Student: A tyrosine sits in a loop of this site on NusB, a transcription antitermination protein from Alphaproteobacteria, facing a 66-residue minibinder.

The target is MSDPSQEAASDRRARLRRSARLSAVQALYQMETSGSGAKAVVKEFRDHRFGYEDEPGDYVETDEDFFENLVTGIVSIQADVDKRISGVLKEGWKLSRLDATVRAILRAGGYELIARKDVPPAVVINEYVDVAHAFFEGTEPGFVNATLDALAKQVRDA

The starting binder is SEKELKKLKKRLEDYEKQIKELEKAIEKSEKSGKANSKPGKRRRELMRMIKNLFKAALKRIKKILQ

Predicted complex (target, then binder):
Amino acid sequence: MSDPSQEAASDRRARLRRSARLSAVQALYQMETSGSGAKAVVKEFRDHRFGYEDEPGDYVETDEDFFENLVTGIVSIQADVDKRISGVLKEGWKLSRLDATVRAILRAGGYELIARKDVPPAVVINEYVDVAHAFFEGTEPGFVNATLDALAKQVRDA
Amino acid sequence: SEKELKKLKKRLEDYEKQIKELEKAIEKSEKSGKANSKPGKRRRELMRMIKNLFKAALKRIKKILQ
């Protein structure tokens, strides 16, 4: 049975990492729509986006090192991530034609499945499906779930 | 440059739209019959985080455009 103070610390760590994943998705979206590179976008987030508080409770506390690792890691192997995502998409589907936010979610989740073996695949998938639910009410969360599940079977079970 | 200014204005409009959509989605979620469920609360938490990140970006863009 877990120590209550350890459980609270574990919950906080999970929340800080959840915020980092969400921020990485937003950073990828910004890079695509603005043309800015990863280094510039990471600096903007660390300098001006994290710690912002317009009203009490607006503050977004984030594991900033995990965020930076995600963004720089995704970009460093993006060609491999994109290739593997494309390989599990249904015939006729192209990564380039997806909604930009959906593409960002798949790239971030795909990166973690490929490169962050320290995180269980079910946790990765659940985290990014939850992000999809925050952005979309339609079929997109189910599509994200199916795509990342197929990818996990290729890169975690092989 | 004029090209960079146009890009910033486009980002401003995009982010304002995203914030408005999130505010509507949060309100809809609060009125749902499942508003107090664990998945409902978690979804709203994420929507608020997303919104606040966009608000931070918007404030910075508005300062640049002044």
């Amino acid at each position: 049975m877990s120590d209550p103070s350890q459980e609270a610390a574990s919950d906080r760590r999970a929340r800080l990492r959840r915020s980092a994943r969400l921020s990485a998705v937003q950073a990828l979206y910004q890079m695509e729509t603005s043309g800015s590179g990863a280094k510039a976008v990471v600096k903007e987030f660390r300098d001006h986006r994290f710690g912002y508080e317009d009203e009490p409770g607006d503050y977004v506390e984030t594991d900033e090192d995990f965020f930076e690792n995600l963004v720089t890691g995704i970009v460093s192997i993006q060609a491999d991530v994109d290739k593997r995502i494309s390989g599990v998409l249904k015939e006729g589907w192209k990564l380039s034609r997806l909604d930009a936010t959906v593409r960002a979610i798949l790239r971030a989740g795909g990166y973690e499945l490929i490169a962050r073996k320290d995180v269980p695949p079910a946790v990765v998938i659940n985290e990014y499906v939850d992000v999809a639910h925050a952005f979309f009410e339609g079929t997109e969360p189910g599509f994200v779930n199916a795509t990342l599940d197929a990818l996990a079977k290729q890169v975690r079970d092989a | 440059s004029e090209k960079e200014l146009k890009k910033l204005k486009k980002r401003l409009e995009d982010y304002e739209k995203q914030i408005k959509e999130l505010e509507k989605a949060i309100e809809k979620s609060e009125k749902s019959g499942k508003a107090n469920s664990k998945p409902g609360k978690r979804r709203r938490e994420l929507m608020r985080m997303i919104k606040n990140l966009f608000k931070a970006a918007l404030k910075r863009i508005k300062k640049i455009l002044q």

Tutor: Every structure and binding effect we discuss is a computed prediction, with no laboratory measurement behind it. Each mutant is compared with the baseline, the best design so far.

Student: Binder R11 touches target Q30 and pairs with E44, while binder L46 lies against target R18 and D130. How does R11→A with L46→Y rank?

Tutor: Far below the baseline, by prediction. A11 has no steady contact, while Y46 adds target L22 and a hydrogen bond to E127. The lost salt bridge may matter, but the swaps can't be separated.

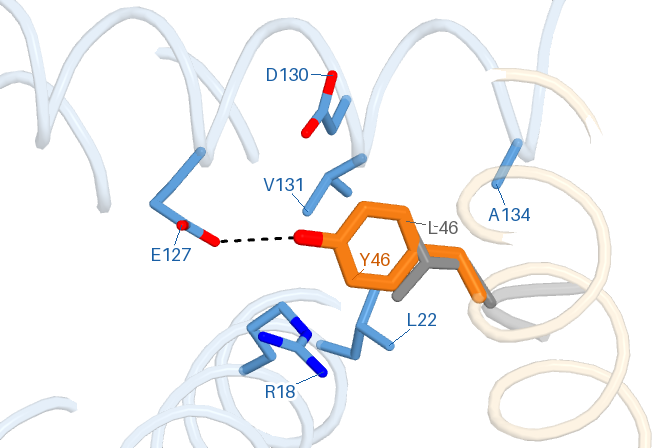
L46→Y near target R18, L22, E127 and D130, with the old side chain gray, the new orange and target residues blue. These views use one predicted model apiece and draw its polar contacts as dashes; the description keeps to bonds found in a majority of the models.

Student: Binder R42 forms salt bridges with target E127 and D130, close to R18. Your verdict on R42→Y?

Tutor: Very unfavourable; predicted binding falls sharply. Tyrosine hydrogen-bonds to target R18 and D130, which probably can't replace the charge pairing.

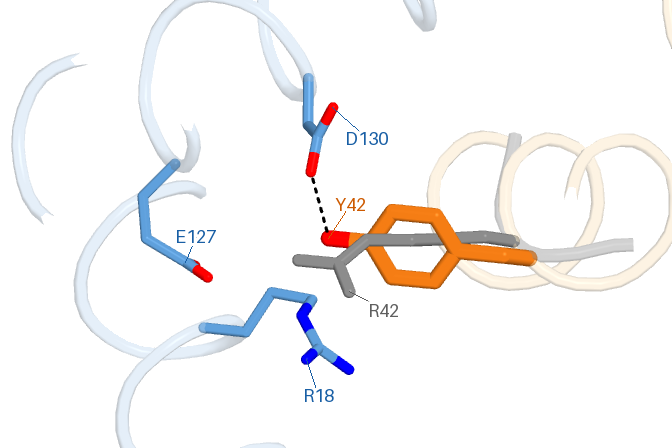
R42→Y beside target R18, E127 and D130.

Student: Binder K59 rests on that loop tyrosine, target Y52. Does K59→W weaken or strengthen binding?

Tutor: It weakens modelled binding. Tryptophan meets target D54 instead, and several hydrogen bonds vanish elsewhere, suggesting its bulk shifts the fit.

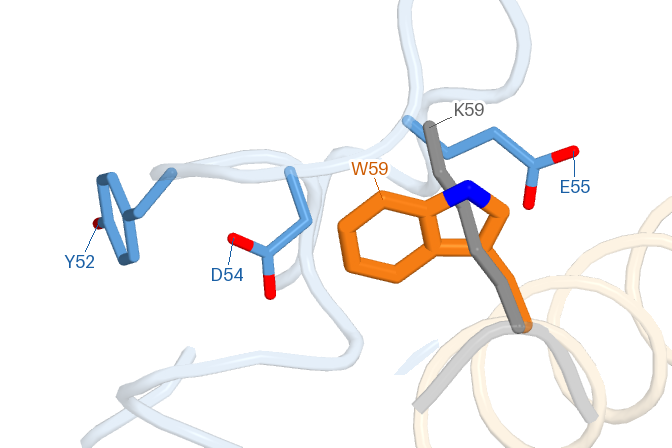
K59→W with target Y52, D54 and E55.

Student: Where does L46→R rank, replacing the leucine against target R18 and D130?

Tutor: Far below the baseline in the prediction, with no reliable placement of the binder. A long, positive side chain may crowd and repel target R18.

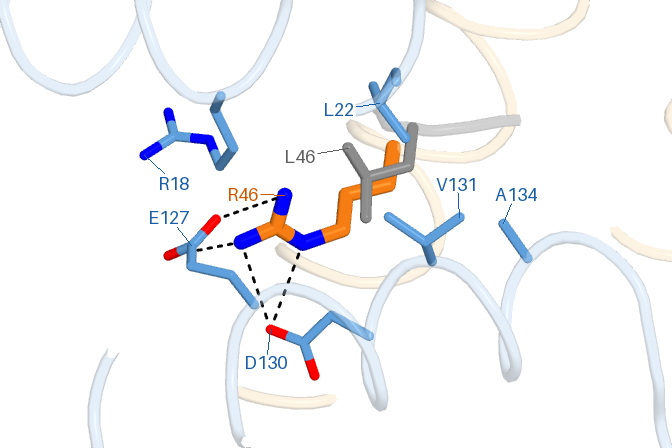
L46→R near target R18, L22 and D130.

Student: What verdict does R42→H with K59→R get? The old residues meet target E127, D130 and R18, and Y52, respectively.

Tutor: Unfavourable; computed binding drops. H42 hydrogen-bonds to target D130 without the salt bridges, and R59 leaves Y52 to pair with D58. Either change could be responsible.

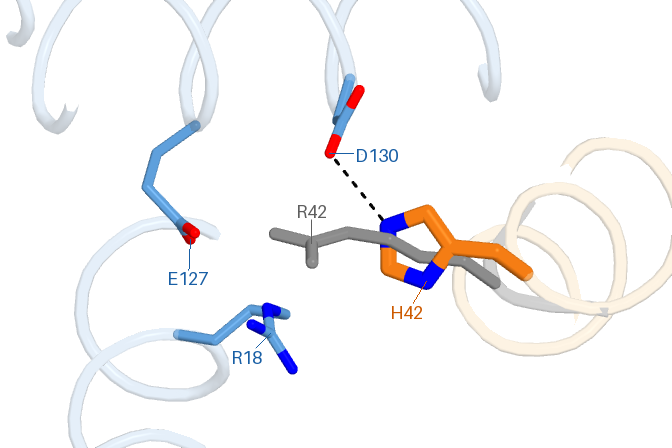
R42→H beside target R18, E127 and D130.

Student: Binder I50 nestles against target L22, A134 and F135, and binder N52 hydrogen-bonds to D58's backbone. What does I50→H with N52→R do?

Tutor: It is expected to weaken binding. H50 adds a hydrogen bond to target Q26 but leaves A134, while R52 takes over binder K55's pairing with D58. Polar histidine may suit this greasy patch poorly, though neither swap is isolated.

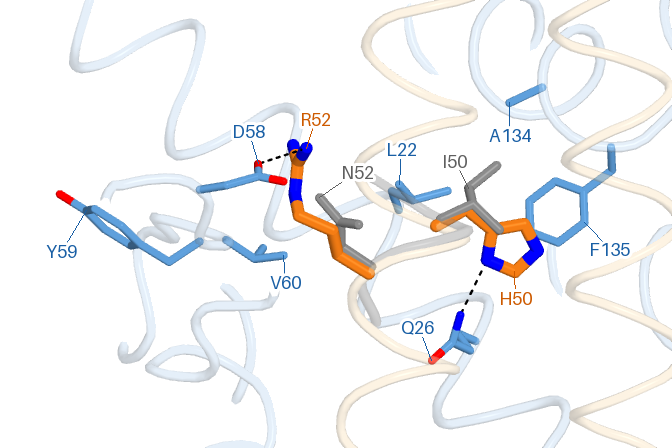
I50→H and N52→R among target L22, Q26, D58, V60 and F135.

Student: Binder A25, on the first helix, has no steady target contact. How does A25→R rank?

Tutor: Above the baseline in predicted binding, so it is carried forward. Arginine hydrogen-bonds to the backbone of target H133, A134 and F135 and pairs with E137, which binder K28 and R43 release. It probably caps that helix end, where exposed carbonyls welcome positive charge.

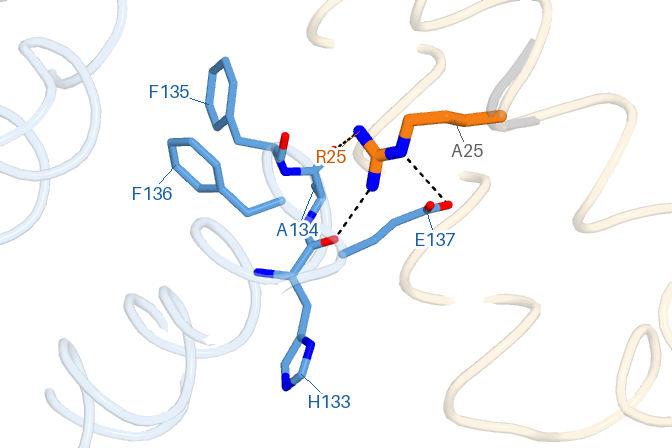
A25→R with target H133 through E137.

Student: Binder R60 touches and hydrogen-bonds to target H48. Your verdict on R60→Y?

Tutor: Favourable; modelled binding rises, and Y60 joins R25 in the baseline. The ring lies against target E44 and H48, and that broader contact seems to outweigh the lost hydrogen bond.

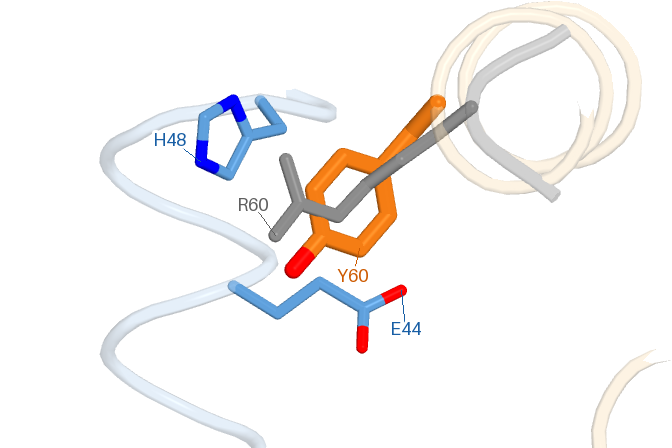
R60→Y beside target E44 and H48.

Student: Binder R11 now hydrogen-bonds to target Q30 and still pairs with E44. Does R11→L strengthen or weaken binding?

Tutor: It weakens it, the prediction says. Leucine touches target Q30 and T33 but can make neither polar interaction, which likely explains the cost.

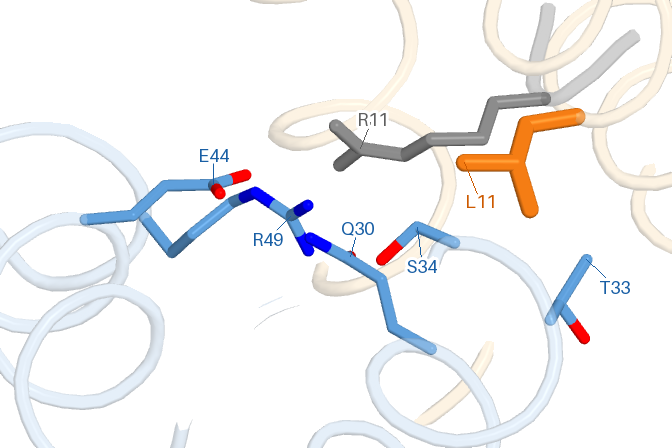
R11→L near target Q30, T33 and E44.

Student: In this baseline's model, binder K28 pairs with target E137 again. Where does K28→R rank?

Tutor: About level in computed binding, so K28 stays. Arginine makes the same salt bridge, and either positive side chain seems adequate.

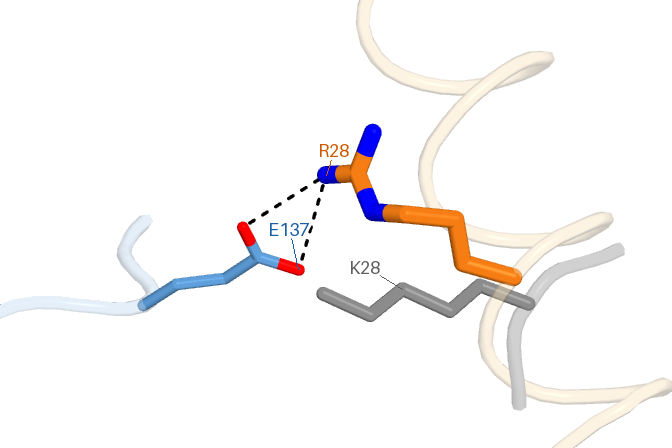
K28→R with target E137.

Student: And the verdict on R11→K, at the arginine holding target Q30 and E44?

Tutor: Strongly unfavourable; predicted binding plunges. Lysine only grazes target S34. Charge alone seems insufficient: arginine's reach and branched tip probably let it engage both partners.

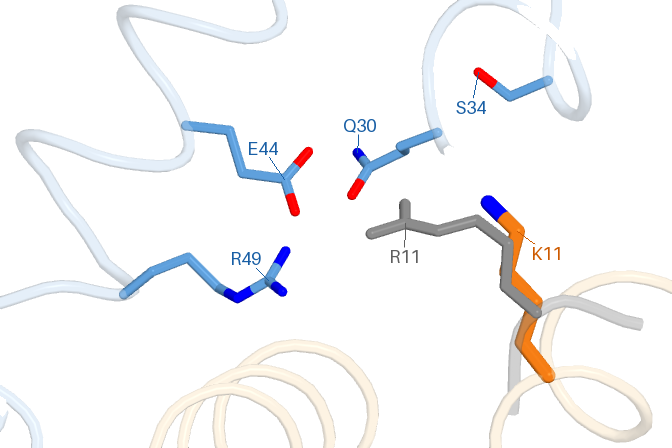
R11→K near target Q30, S34 and E44.

Student: Binder L46 now contacts target R18, L22, D130 and A134. Does L46→A weaken or strengthen binding?

Tutor: Neither; expected binding is about steady, and the baseline stands. Alanine keeps only target L22, while binder R42 regains a salt bridge with E127. Leucine's bulk appears dispensable.

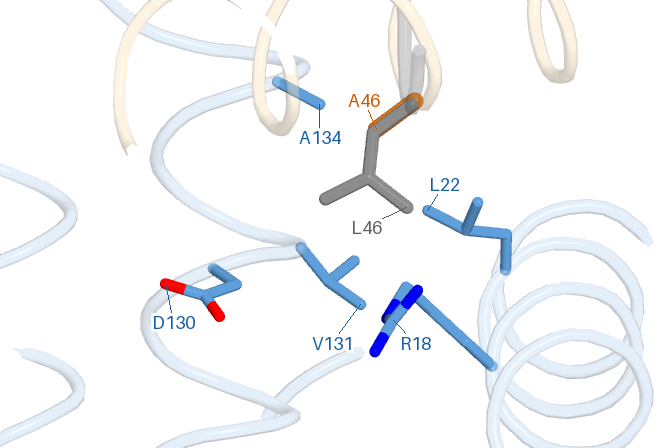
L46→A among target R18, L22, D130 and A134.

Student: Binder R43 leans on target H133, and binder F54 on Q26. How does R43→T with F54→T rank?

Tutor: Roughly level by prediction, so neither is kept. T43 still meets target H133, while T54 just brushes Q26. Binder R11 loses Q30 and D14 loses its hydrogen bond to Y29, so the contacts don't readily explain the tie.

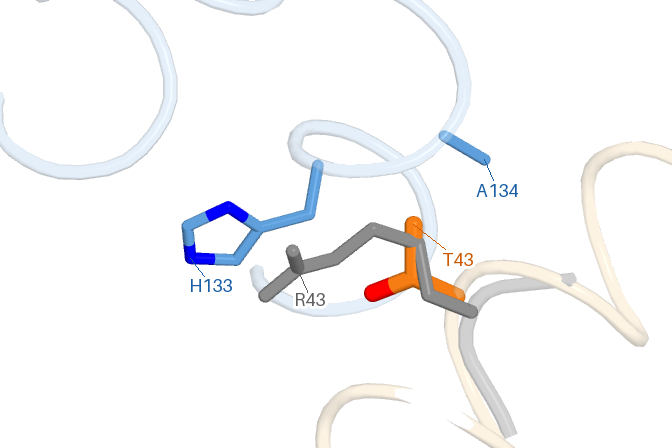
R43→T beside target H133 and A134.

Student: Binder L53 sits among target S23, Q26, R49 and F50. What's the verdict on L53→F?

Tutor: Unfavourable; modelled binding declines. The ring reaches target L22, but binder I50 and F54 lose contacts with Q26. The pocket probably fits leucine better than an aromatic ring.

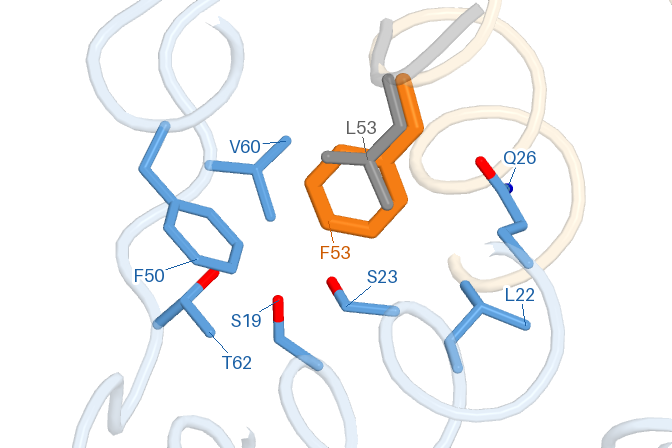
L53→F among target L22, S23, Q26 and F50.

Student: What does R42→Q with L53→Y do, changing target D130's partner and that same pocket leucine?

Tutor: It greatly weakens predicted binding. Q42 scarcely reaches target R18 and D130, and Y53 retains only Q26. Lost charge and excess bulk may both contribute.

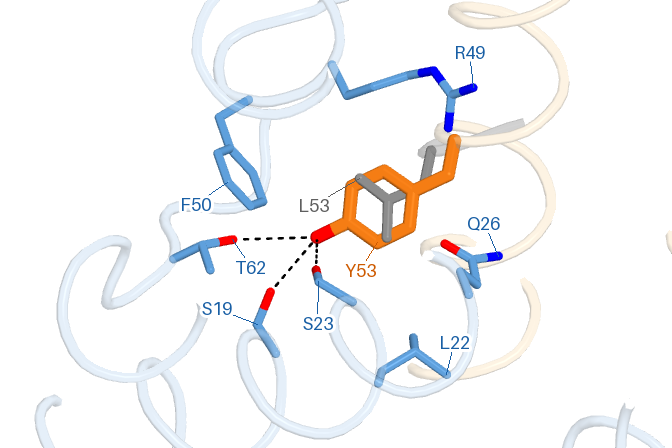
L53→Y among target S23, Q26, R49 and F50.

Student: Binder Q18 now only skims target Y29 and F135. Where does Q18→L rank?

Tutor: Below the baseline, as computed. Leucine finds no steady contact, and binder D14 loses its hydrogen bond to target Y29. Glutamine may support that polar arrangement indirectly.

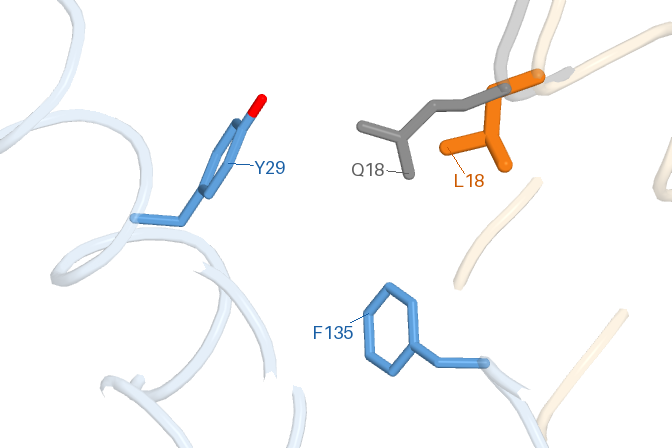
Q18→L near target Y29 and F135.

Student: Binder L46 touches target R18, L22, D130 and A134, and binder M49 touches S19 and L22. Your verdict on L46→N with M49→Y?

Tutor: Favourable; predicted binding goes up, and both enter the baseline. N46 keeps only target L22. Y49 retains methionine's partners, reaches V60 and hydrogen-bonds to S23. Its ring and hydroxyl plausibly suit this mixed surface, but neither swap can be credited alone.

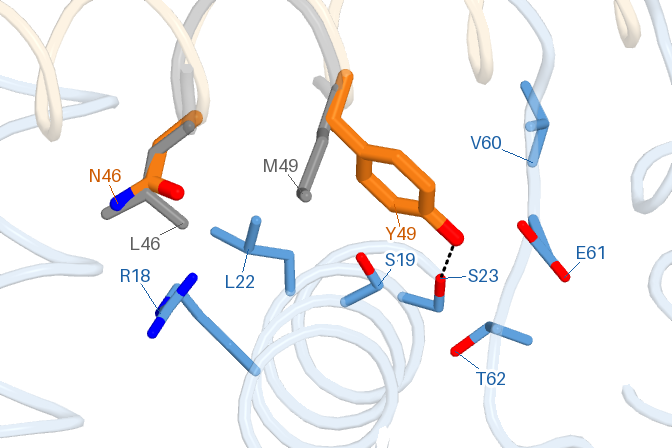
M49→Y and L46→N near target S19, L22, S23 and V60.

Student: Binder R25 holds the target backbone from H133 to F135 and pairs with E137, while binder R43 touches H133. Does R25→V with R43→E strengthen or weaken binding?

Tutor: It weakens expected binding, so neither is kept. V25 merely touches target E137, and E43 stays against H133. Losing the helix cap is a likely cause, though a negative charge at 43 could also hurt.

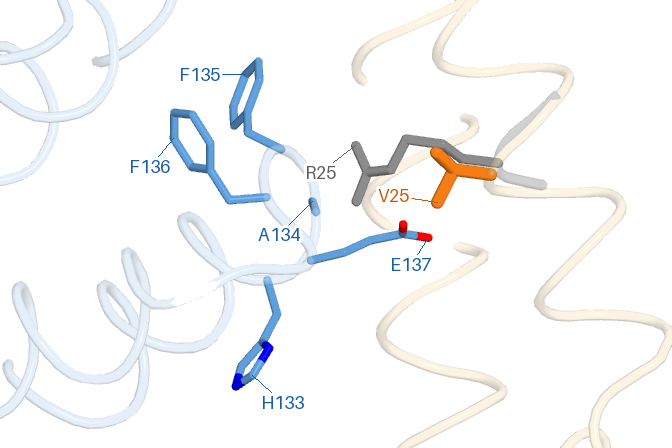
R25→V with target H133 through E137.

Student: Which design comes out best overall?

Tutor: The one carrying A25→R, R60→Y, L46→N and M49→Y. It is predicted to bind far better than the start, with a confidently modelled interface.

Its sequence is SEKELKKLKKRLEDYEKQIKELEKRIEKSEKSGKANSKPGKRRRENMRYIKNLFKAALKYIKKILQ

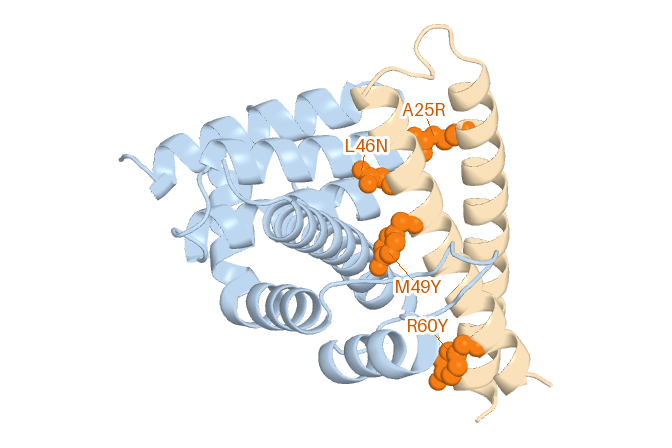
The final complex, with the target pale blue, the binder pale orange and changed side chains as orange spheres.

Student: So what does this target want from a binder?

Tutor: The predictions favor arginines at binder position 11 for target Q30 and E44, at 25 for the helix end and E137, and at 42 for D130. In the middle, they favor the binder's hydrophobic I50 against target L22, A134 and F135, and L53 in the pocket by Q26 and F50. Binder Y60 suits target E44 and H48, and Y49 together with a small residue at 46 suits the surface around L22 and S23.

They also favor keeping binder Q18 near target Y29 and K59 on Y52. They disfavor lysine or leucine at binder position 11, neutral residues at 42, arginine at 46, aromatic rings at 53 and tryptophan at 59.